Designing a minibinder against an actinomycete flavin reductase

The target is a flavin reductase from Actinomycetes, and the sequence used here may be a single domain of the enzyme. Its binding site is a surface of strands bordered by loops. The binder is a 78-residue miniprotein whose second and third helices, with the long loop between them, lie against this surface. All structures and effects on binding described here are computed by a prediction model, and none is measured in a laboratory.

Target sequence: MSSTADSFKAAFRHHPSGVAVITLDSTTGPVALTASSVFSVSAEPPMLVFSVAKMASASQPLHESSDIVVHLISVDQIDLAKLCAQRGADRFAGDVWTWSRYETGEPFFDAPAVRLRCRVTERVEAGASTLIVGEVLDIYISDDADAQAPLVYHDREWHRLDDGSVL

Starting binder: SSILEEAHEEALRRFRASDGSLSDLLRLLKMLFEAGERQARAEGEGGDEFDFDFYMSAEDHAAVQELISAYQEREASS

At the start, binder helix 2 runs along the target's Glu122 to Ser129, with Leu22 on target Met47 and Phe33 on target Ser51 and Leu131. Binder residues 52 to 56, in the loop, reach the target's Leu33 to Ser36 and Tyr153. Helix 3 covers target Phe39 and Val41. Each variant is made from the incumbent, the best design up to that point, and compared with it. Substitutions always refer to the binder.

Lysine in place of Glu34, together with alanine in place of Tyr71, is predicted to diminish binding greatly, and the variant cannot be placed on the target with confidence. In the starting design, Glu34 rests on target Ala126 and hydrogen bonds to the backbone of Gly127, while Tyr71 covers target Val41. The pair reverses a charge on one helix and removes a ring from the other, and either could be responsible.

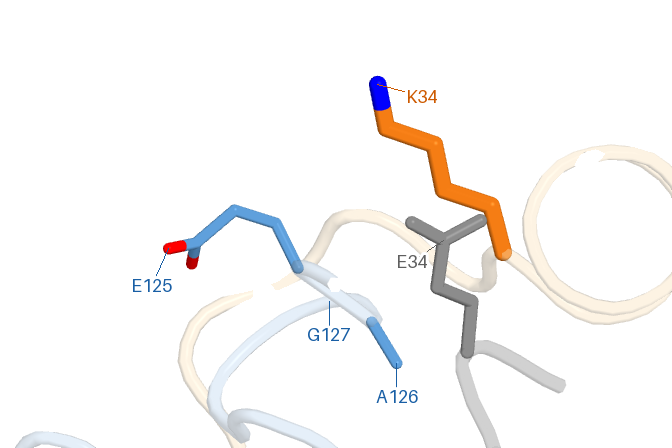
Lysine in place of Glu34 near target Glu125, Ala126 and Gly127, with the old side chain gray, the new one orange and target residues blue. In every panel, a dashed line is a polar contact in that particular model; a bond that most other predictions lack is treated as absent in the text.

With glutamine in place of Glu37, predicted affinity increases. The glutamate hydrogen bonds to the backbone of target Ala128 and Ser129. The glutamine bonds to the backbone of Ala126 and Ala128 and to the Ser129 side chain. An amide can both donate and accept hydrogen bonds, which probably suits this target loop better than a carboxylate that only accepts them. Elsewhere, binder Tyr55 gains contact with target Arg156, and binder Asp53 loses its salt bridge to target Arg91. This variant becomes the incumbent.

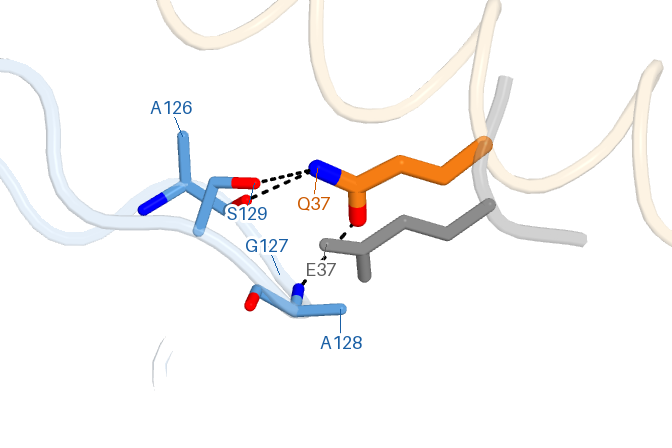
Glutamine in place of Glu37, with target residues Ala126 to Ser129.

Aspartate in place of Phe50, in the binder's loop, is predicted to boost binding. The phenylalanine lies against target Ala85 and Trp158, whereas the aspartate hydrogen bonds to the backbone of target Ser57 and sits against Arg87. A small acidic group plausibly fits this polar, arginine-bearing edge of the site, although neighboring Asp51 of the binder gives up a salt bridge to Arg87. The substitution is carried forward.

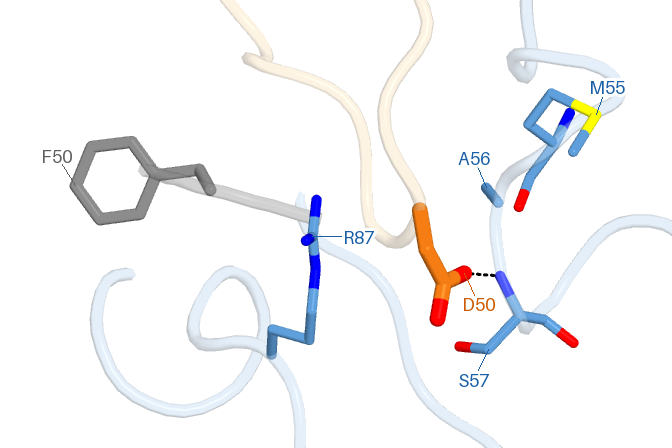
Aspartate in place of Phe50 near target Ala56, Ser57 and Arg87, with the old binder overlaid on the new pose.

Methionine in place of Phe52, combined with glycine in place of Asp53, gives a better predicted binder. By this stage neither original residue holds a stable contact with the target. Met52 settles against target Thr34 and Tyr153, and Gly53 forms main-chain hydrogen bonds with target Thr34 and Ala53, while binder Met56 loses contact with target Ser37. A flexible side chain followed by glycine may let the loop lie closer to the target strand, but the two effects cannot be separated. Both substitutions join the incumbent.

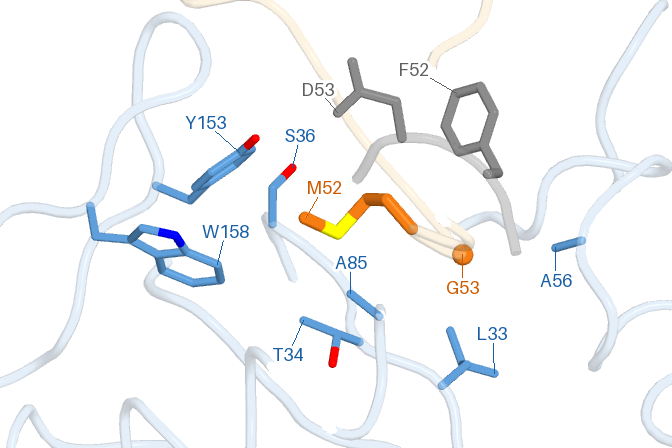
Methionine in place of Phe52 and glycine in place of Asp53, with target residues including Thr34, Ser36 and Tyr153.

Asparagine in place of His61, on helix 3, scores below the incumbent. The histidine hydrogen bonds to target Ser17 and lies against both Ser17 and Phe39. Asparagine keeps that bond and the Phe39 contact and adds a bond to target Ser37, but no longer rests against Ser17. The ring's broader surface may matter more here than extra hydrogen bonding, and His61 stays.

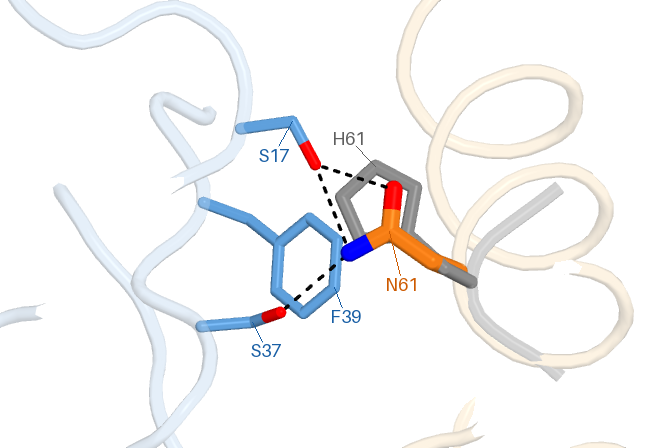
Asparagine in place of His61, with target Ser17, Ser37 and Phe39.

Predicted affinity decreases sharply with isoleucine in place of Leu29 and methionine in place of Asp51, and no reliable complex emerges. Leu29, on helix 2, only grazes target Leu131. Asp51, however, now hydrogen bonds to the side chain and backbone of target Ser57, pairs its main chain with Ala85, lies against Arg87 and forms a salt bridge with Arg91. Methionine cannot supply that charge or those side-chain bonds, making it the likelier cause, though the isoleucine may contribute.

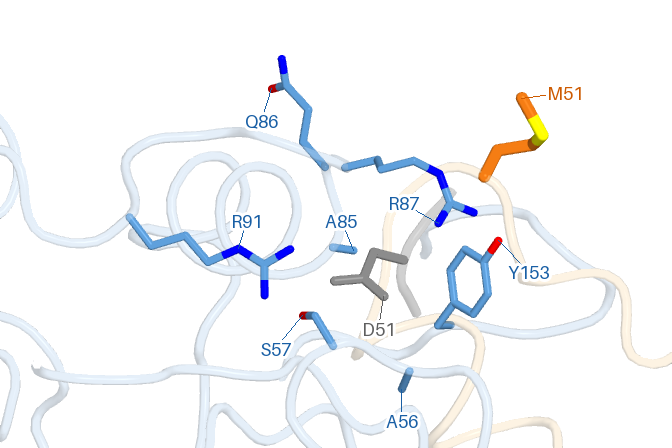
Methionine in place of Asp51 near target Ser57, Ala85, Arg87 and Arg91, with the variant overlaid on the earlier pose.

Proline in place of Gly46 leaves predicted binding essentially unchanged. Either residue just brushes target Arg156, so this part of the loop seems to tolerate a stiffer backbone without profiting from it. The incumbent keeps its glycine.

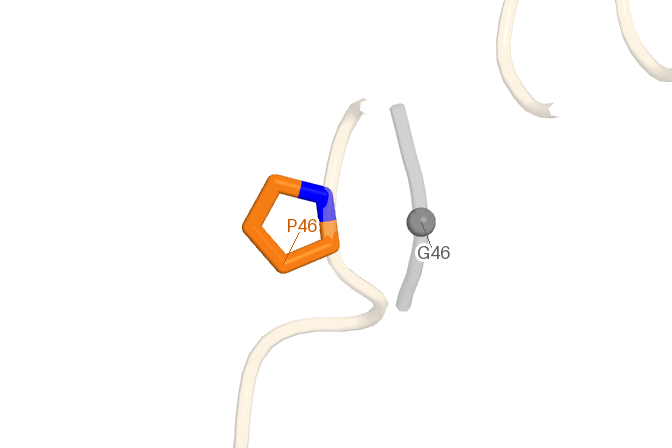
Proline in place of Gly46, with no target residue near enough to show.

Phenylalanine in place of Glu49 makes a far poorer predicted binder, whose position on the target is uncertain. The glutamate has only a glancing contact with target Arg87, too little to explain the loss. One possibility is that the loop's negative charge complements the nearby target arginines even without direct pairing.

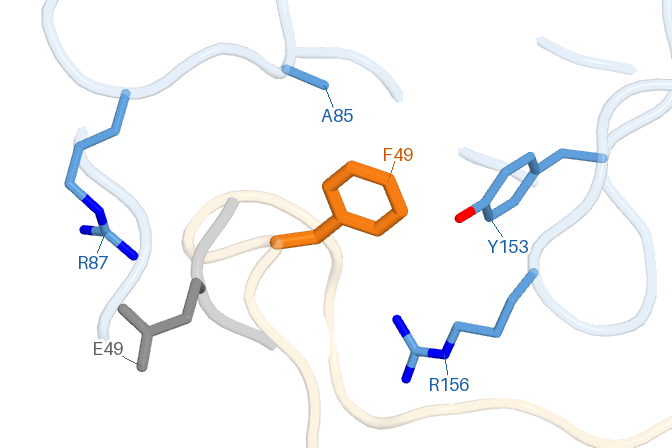
Phenylalanine in place of Glu49 near target Arg87, Tyr153 and Arg156, with the variant overlaid on the earlier pose.

Tyrosine in place of Leu26 scores far below the incumbent and yields no dependable pose. From helix 2, the leucine nestles against target Glu122, Val124 and Val133. A larger, rigid ring with a polar tip probably does not fit between the helix and these strands.

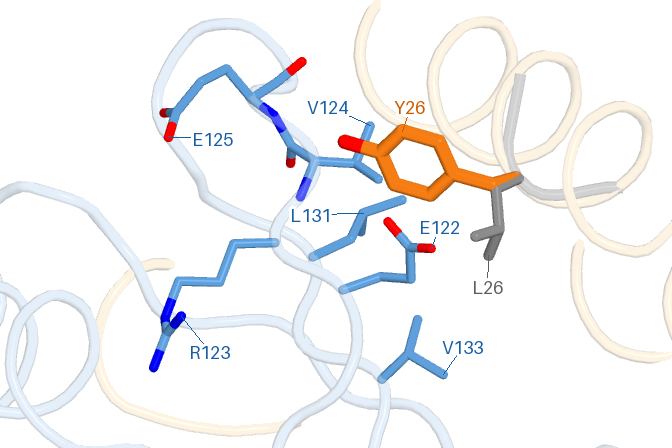
Tyrosine in place of Leu26 near target Glu122, Val124 and Val133, with the variant overlaid on the earlier pose.

A variant with leucine in place of both Asp48 and Ala58 is predicted to diminish binding severely, leaving the arrangement of the two proteins unresolved. Asp48, in the loop, is at the margin of target Arg87, and Ala58, on helix 3, is at the margin of target His154. Lost loop charge or added bulk on the helix could be the reason, but such light contacts do not settle it.

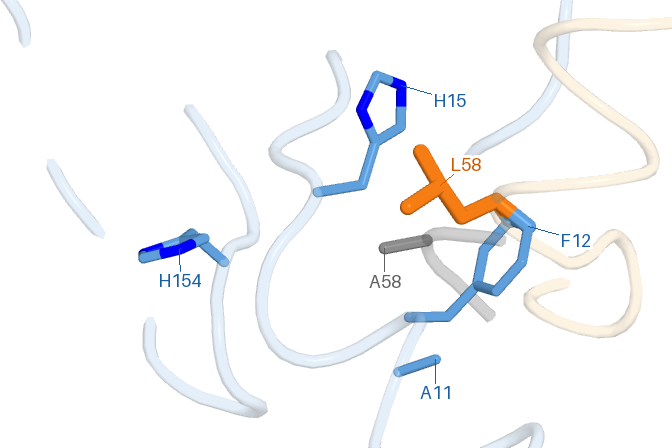
Leucine in place of Ala58, with target Ala11, Phe12, His15 and His154.

With isoleucine in place of Leu25 and histidine in place of Asp50, predicted affinity decreases steeply and the model finds no convincing placement. Leu25, on helix 2, scarcely reaches target Val41, while Asp50 hydrogen bonds through its backbone to target Arg87. Histidine could in principle keep a backbone bond, but it removes an acid beside the arginine, and isoleucine is less suited to a helix than leucine. Neither effect is isolated.

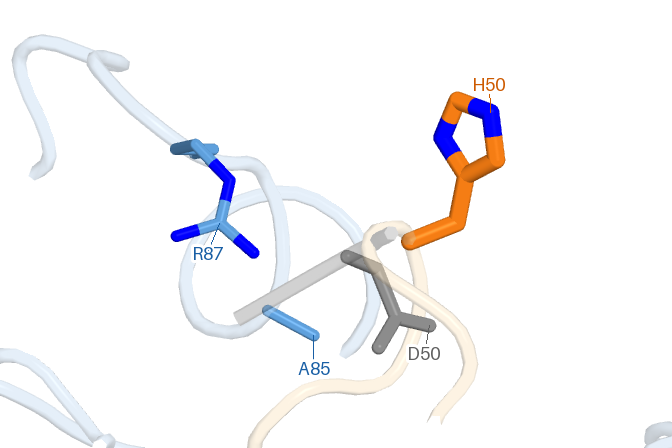
Histidine in place of Asp50 near target Ala85 and Arg87, with the variant overlaid on the earlier pose.

Arginine in place of Glu34, this time as the only substitution, is a much poorer predicted binder and has no well-defined pose. Like the earlier lysine, arginine cannot accept a hydrogen bond from the backbone of target Gly127 as glutamate can. That would fit both results, and it suggests that the lysine could have been damaging even with Tyr71 intact.

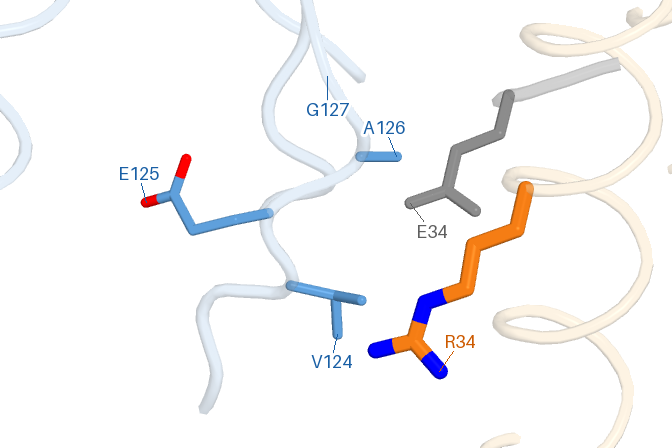
Arginine in place of Glu34, with target residues Val124 to Gly127.

Valine in place of Gln65, with methionine in place of Gln72, scores far below the incumbent, and the modelled complex is unreliable. Both sit on helix 3. Gln65 only skims target Phe39, but Gln72 lies on target Val41 and hydrogen bonds to the backbone of Ser40 and Val41. Methionine cannot reproduce those bonds and valine is a weak helix former, so both may play a part.

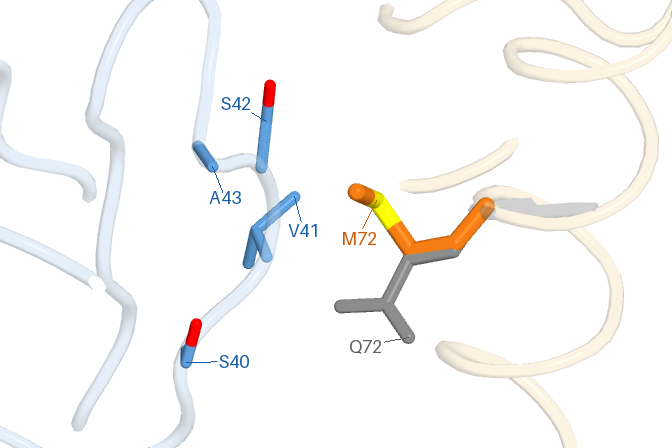
Methionine in place of Gln72 near target residues Ser40 to Ala43, with the variant overlaid on the earlier pose.

Serine in place of Asp51 is predicted to diminish binding. The aspartate's network with target Ser57, Ala85, Arg87 and Arg91 disappears, and the serine finds no lasting partner. The damage spreads along the loop: binder Asp50 loses its bond to target Arg87, and Met52 and Gly53 come away from target Thr34. New contacts from binder Ala58, Ala62 and Gln65 to target Arg13, Phe12 and Phe39, respectively, do not compensate. Together with the methionine variant, this suggests that the acidic side chain anchors the loop.

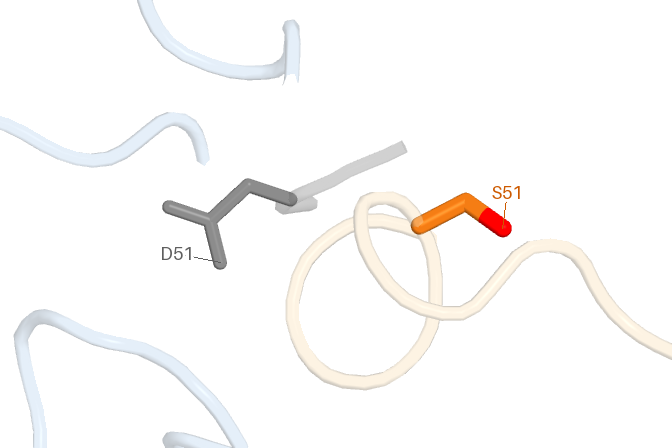
Serine in place of Asp51, with the old binder overlaid on the new pose and no target residue near enough to show.

Methionine in place of Leu26, paired with lysine in place of Leu29, brings a large decrease in predicted affinity and no trustworthy pose. As with tyrosine, position 26 loses the compact leucine shape that fits against target Val124 and Val133. The lysine also puts a charge near hydrophobic target Leu131, so the loss cannot be assigned to either alone.

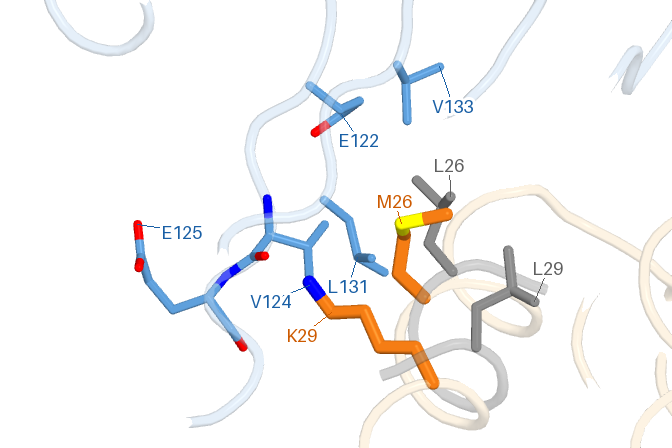
Methionine in place of Leu26 and lysine in place of Leu29 near target Val124, Leu131 and Val133, with the variant overlaid on the earlier pose.

Methionine in place of Leu4, with proline in place of Gly47, scores above the incumbent. Neither position, on helix 1 and in the loop respectively, has a persistent target contact before or after, so contacts do not explain the gain. Proline might restrict the loop to a useful shape, but it is not tested alone. Both substitutions are carried forward.

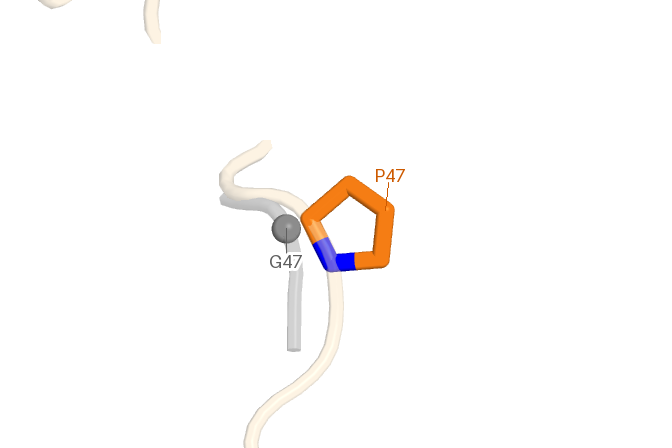
Proline in place of Gly47, with no target residue near enough to show.

Predicted affinity decreases with leucine in place of Met56 and arginine in place of Glu75. Leucine keeps the methionine's contact with target Phe39 but loses its backbone hydrogen bond to target Ser36. Arg75, on helix 3, bonds to the backbone of target Glu44, where the glutamate had no regular partner. The loop appears to shift: binder Gly46, Asp48 and Asp51 gain contacts, while the backbone bonds of Asp50, Gly53 and Phe54 to target Arg87, Ala53 and Thr34, respectively, are lost. This may outweigh the gains, though the responsible substitution is uncertain.

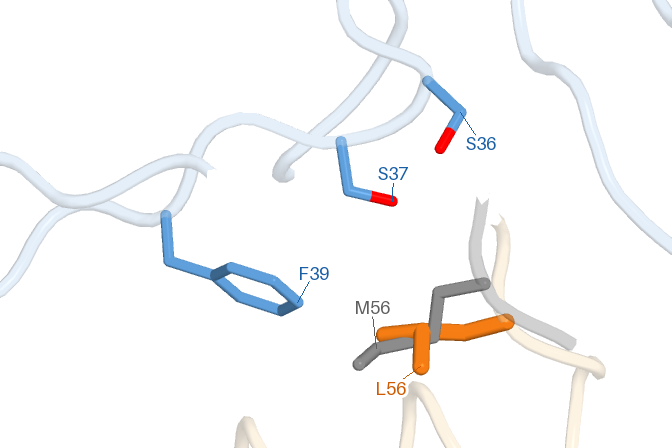
Leucine in place of Met56, with target Ser36, Ser37 and Phe39.

Lysine in place of Arg74, on helix 3, is predicted to diminish binding greatly despite preserving the charge. Neither residue engages the target consistently. Yet binder Phe54 loses its main-chain bond to target Thr34 and its contacts with Ser37 and Phe39. The effect seems indirect, and local contacts do not account for it.

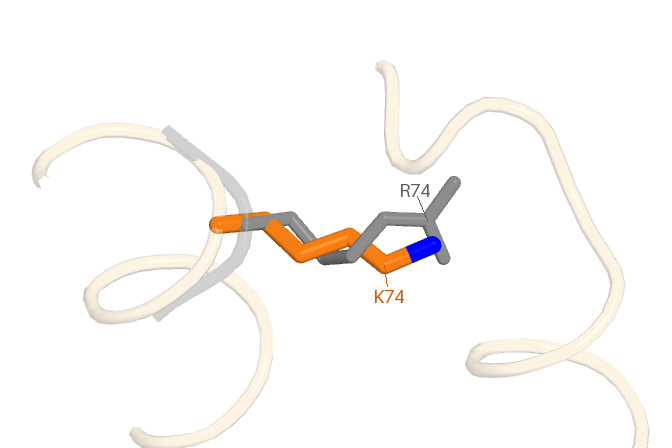
Lysine in place of Arg74, with no target residue near enough to show.

The best design overall carries Met4, Gln37, Pro47, Asp50, Met52 and Gly53. It is a far better predicted binder than the starting design, and its interface is modelled with confidence.

Final binder: SSIMEEAHEEALRRFRASDGSLSDLLRLLKMLFEAGQRQARAEGEGPDEDDMGFYMSAEDHAAVQELISAYQEREASS

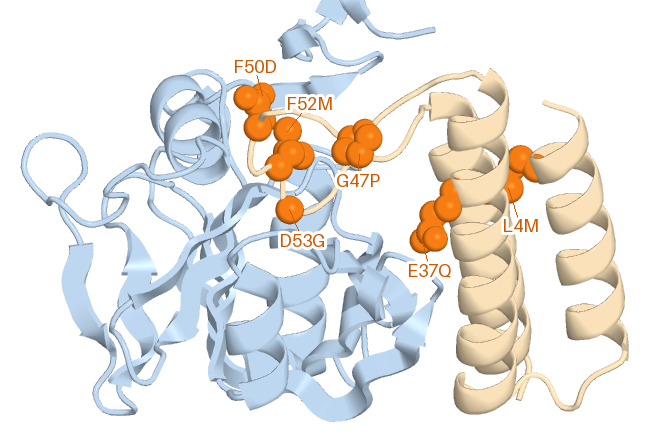
The final complex, with the target pale blue, the binder pale orange and side chains that differ from the start as orange spheres.

For this target, the predictions favor a binder whose helix 2 combines fitted hydrophobic side chains with polar groups that meet the target's backbone. Leu26 sits on target Val124 and Val133, flanked by binder Leu22, Lys30 and Phe33, which are not varied here. Position 34 favors glutamate beside target Gly127, and position 37 favors a neutral amide beside target Ala126 to Ser129.

In the binder's loop, the predictions favor acids at positions 48 to 51, facing target Arg87, Arg91 and Arg156, with the clearest contact-based case for Asp51. The Met52 and Gly53 pair then leads into a stretch where Gly53, Phe54 and Met56 bond through their backbone to target Thr34 and Ser36, and Tyr55 rests on target Tyr153 and Arg156. On helix 3, the favored design keeps the His61 ring at target Ser17, Val64, Ile68 and Tyr71 over target Phe39 and Val41, and the Gln72 amide at the backbone of target Ser40 and Val41.

The predictions argue against a positive charge at binder position 34, a large ring at 26, replacing the loop's acids, and disturbing its backbone bonds. They also favor keeping Arg74, since even a conservative substitution away from the interface can carry a large predicted cost.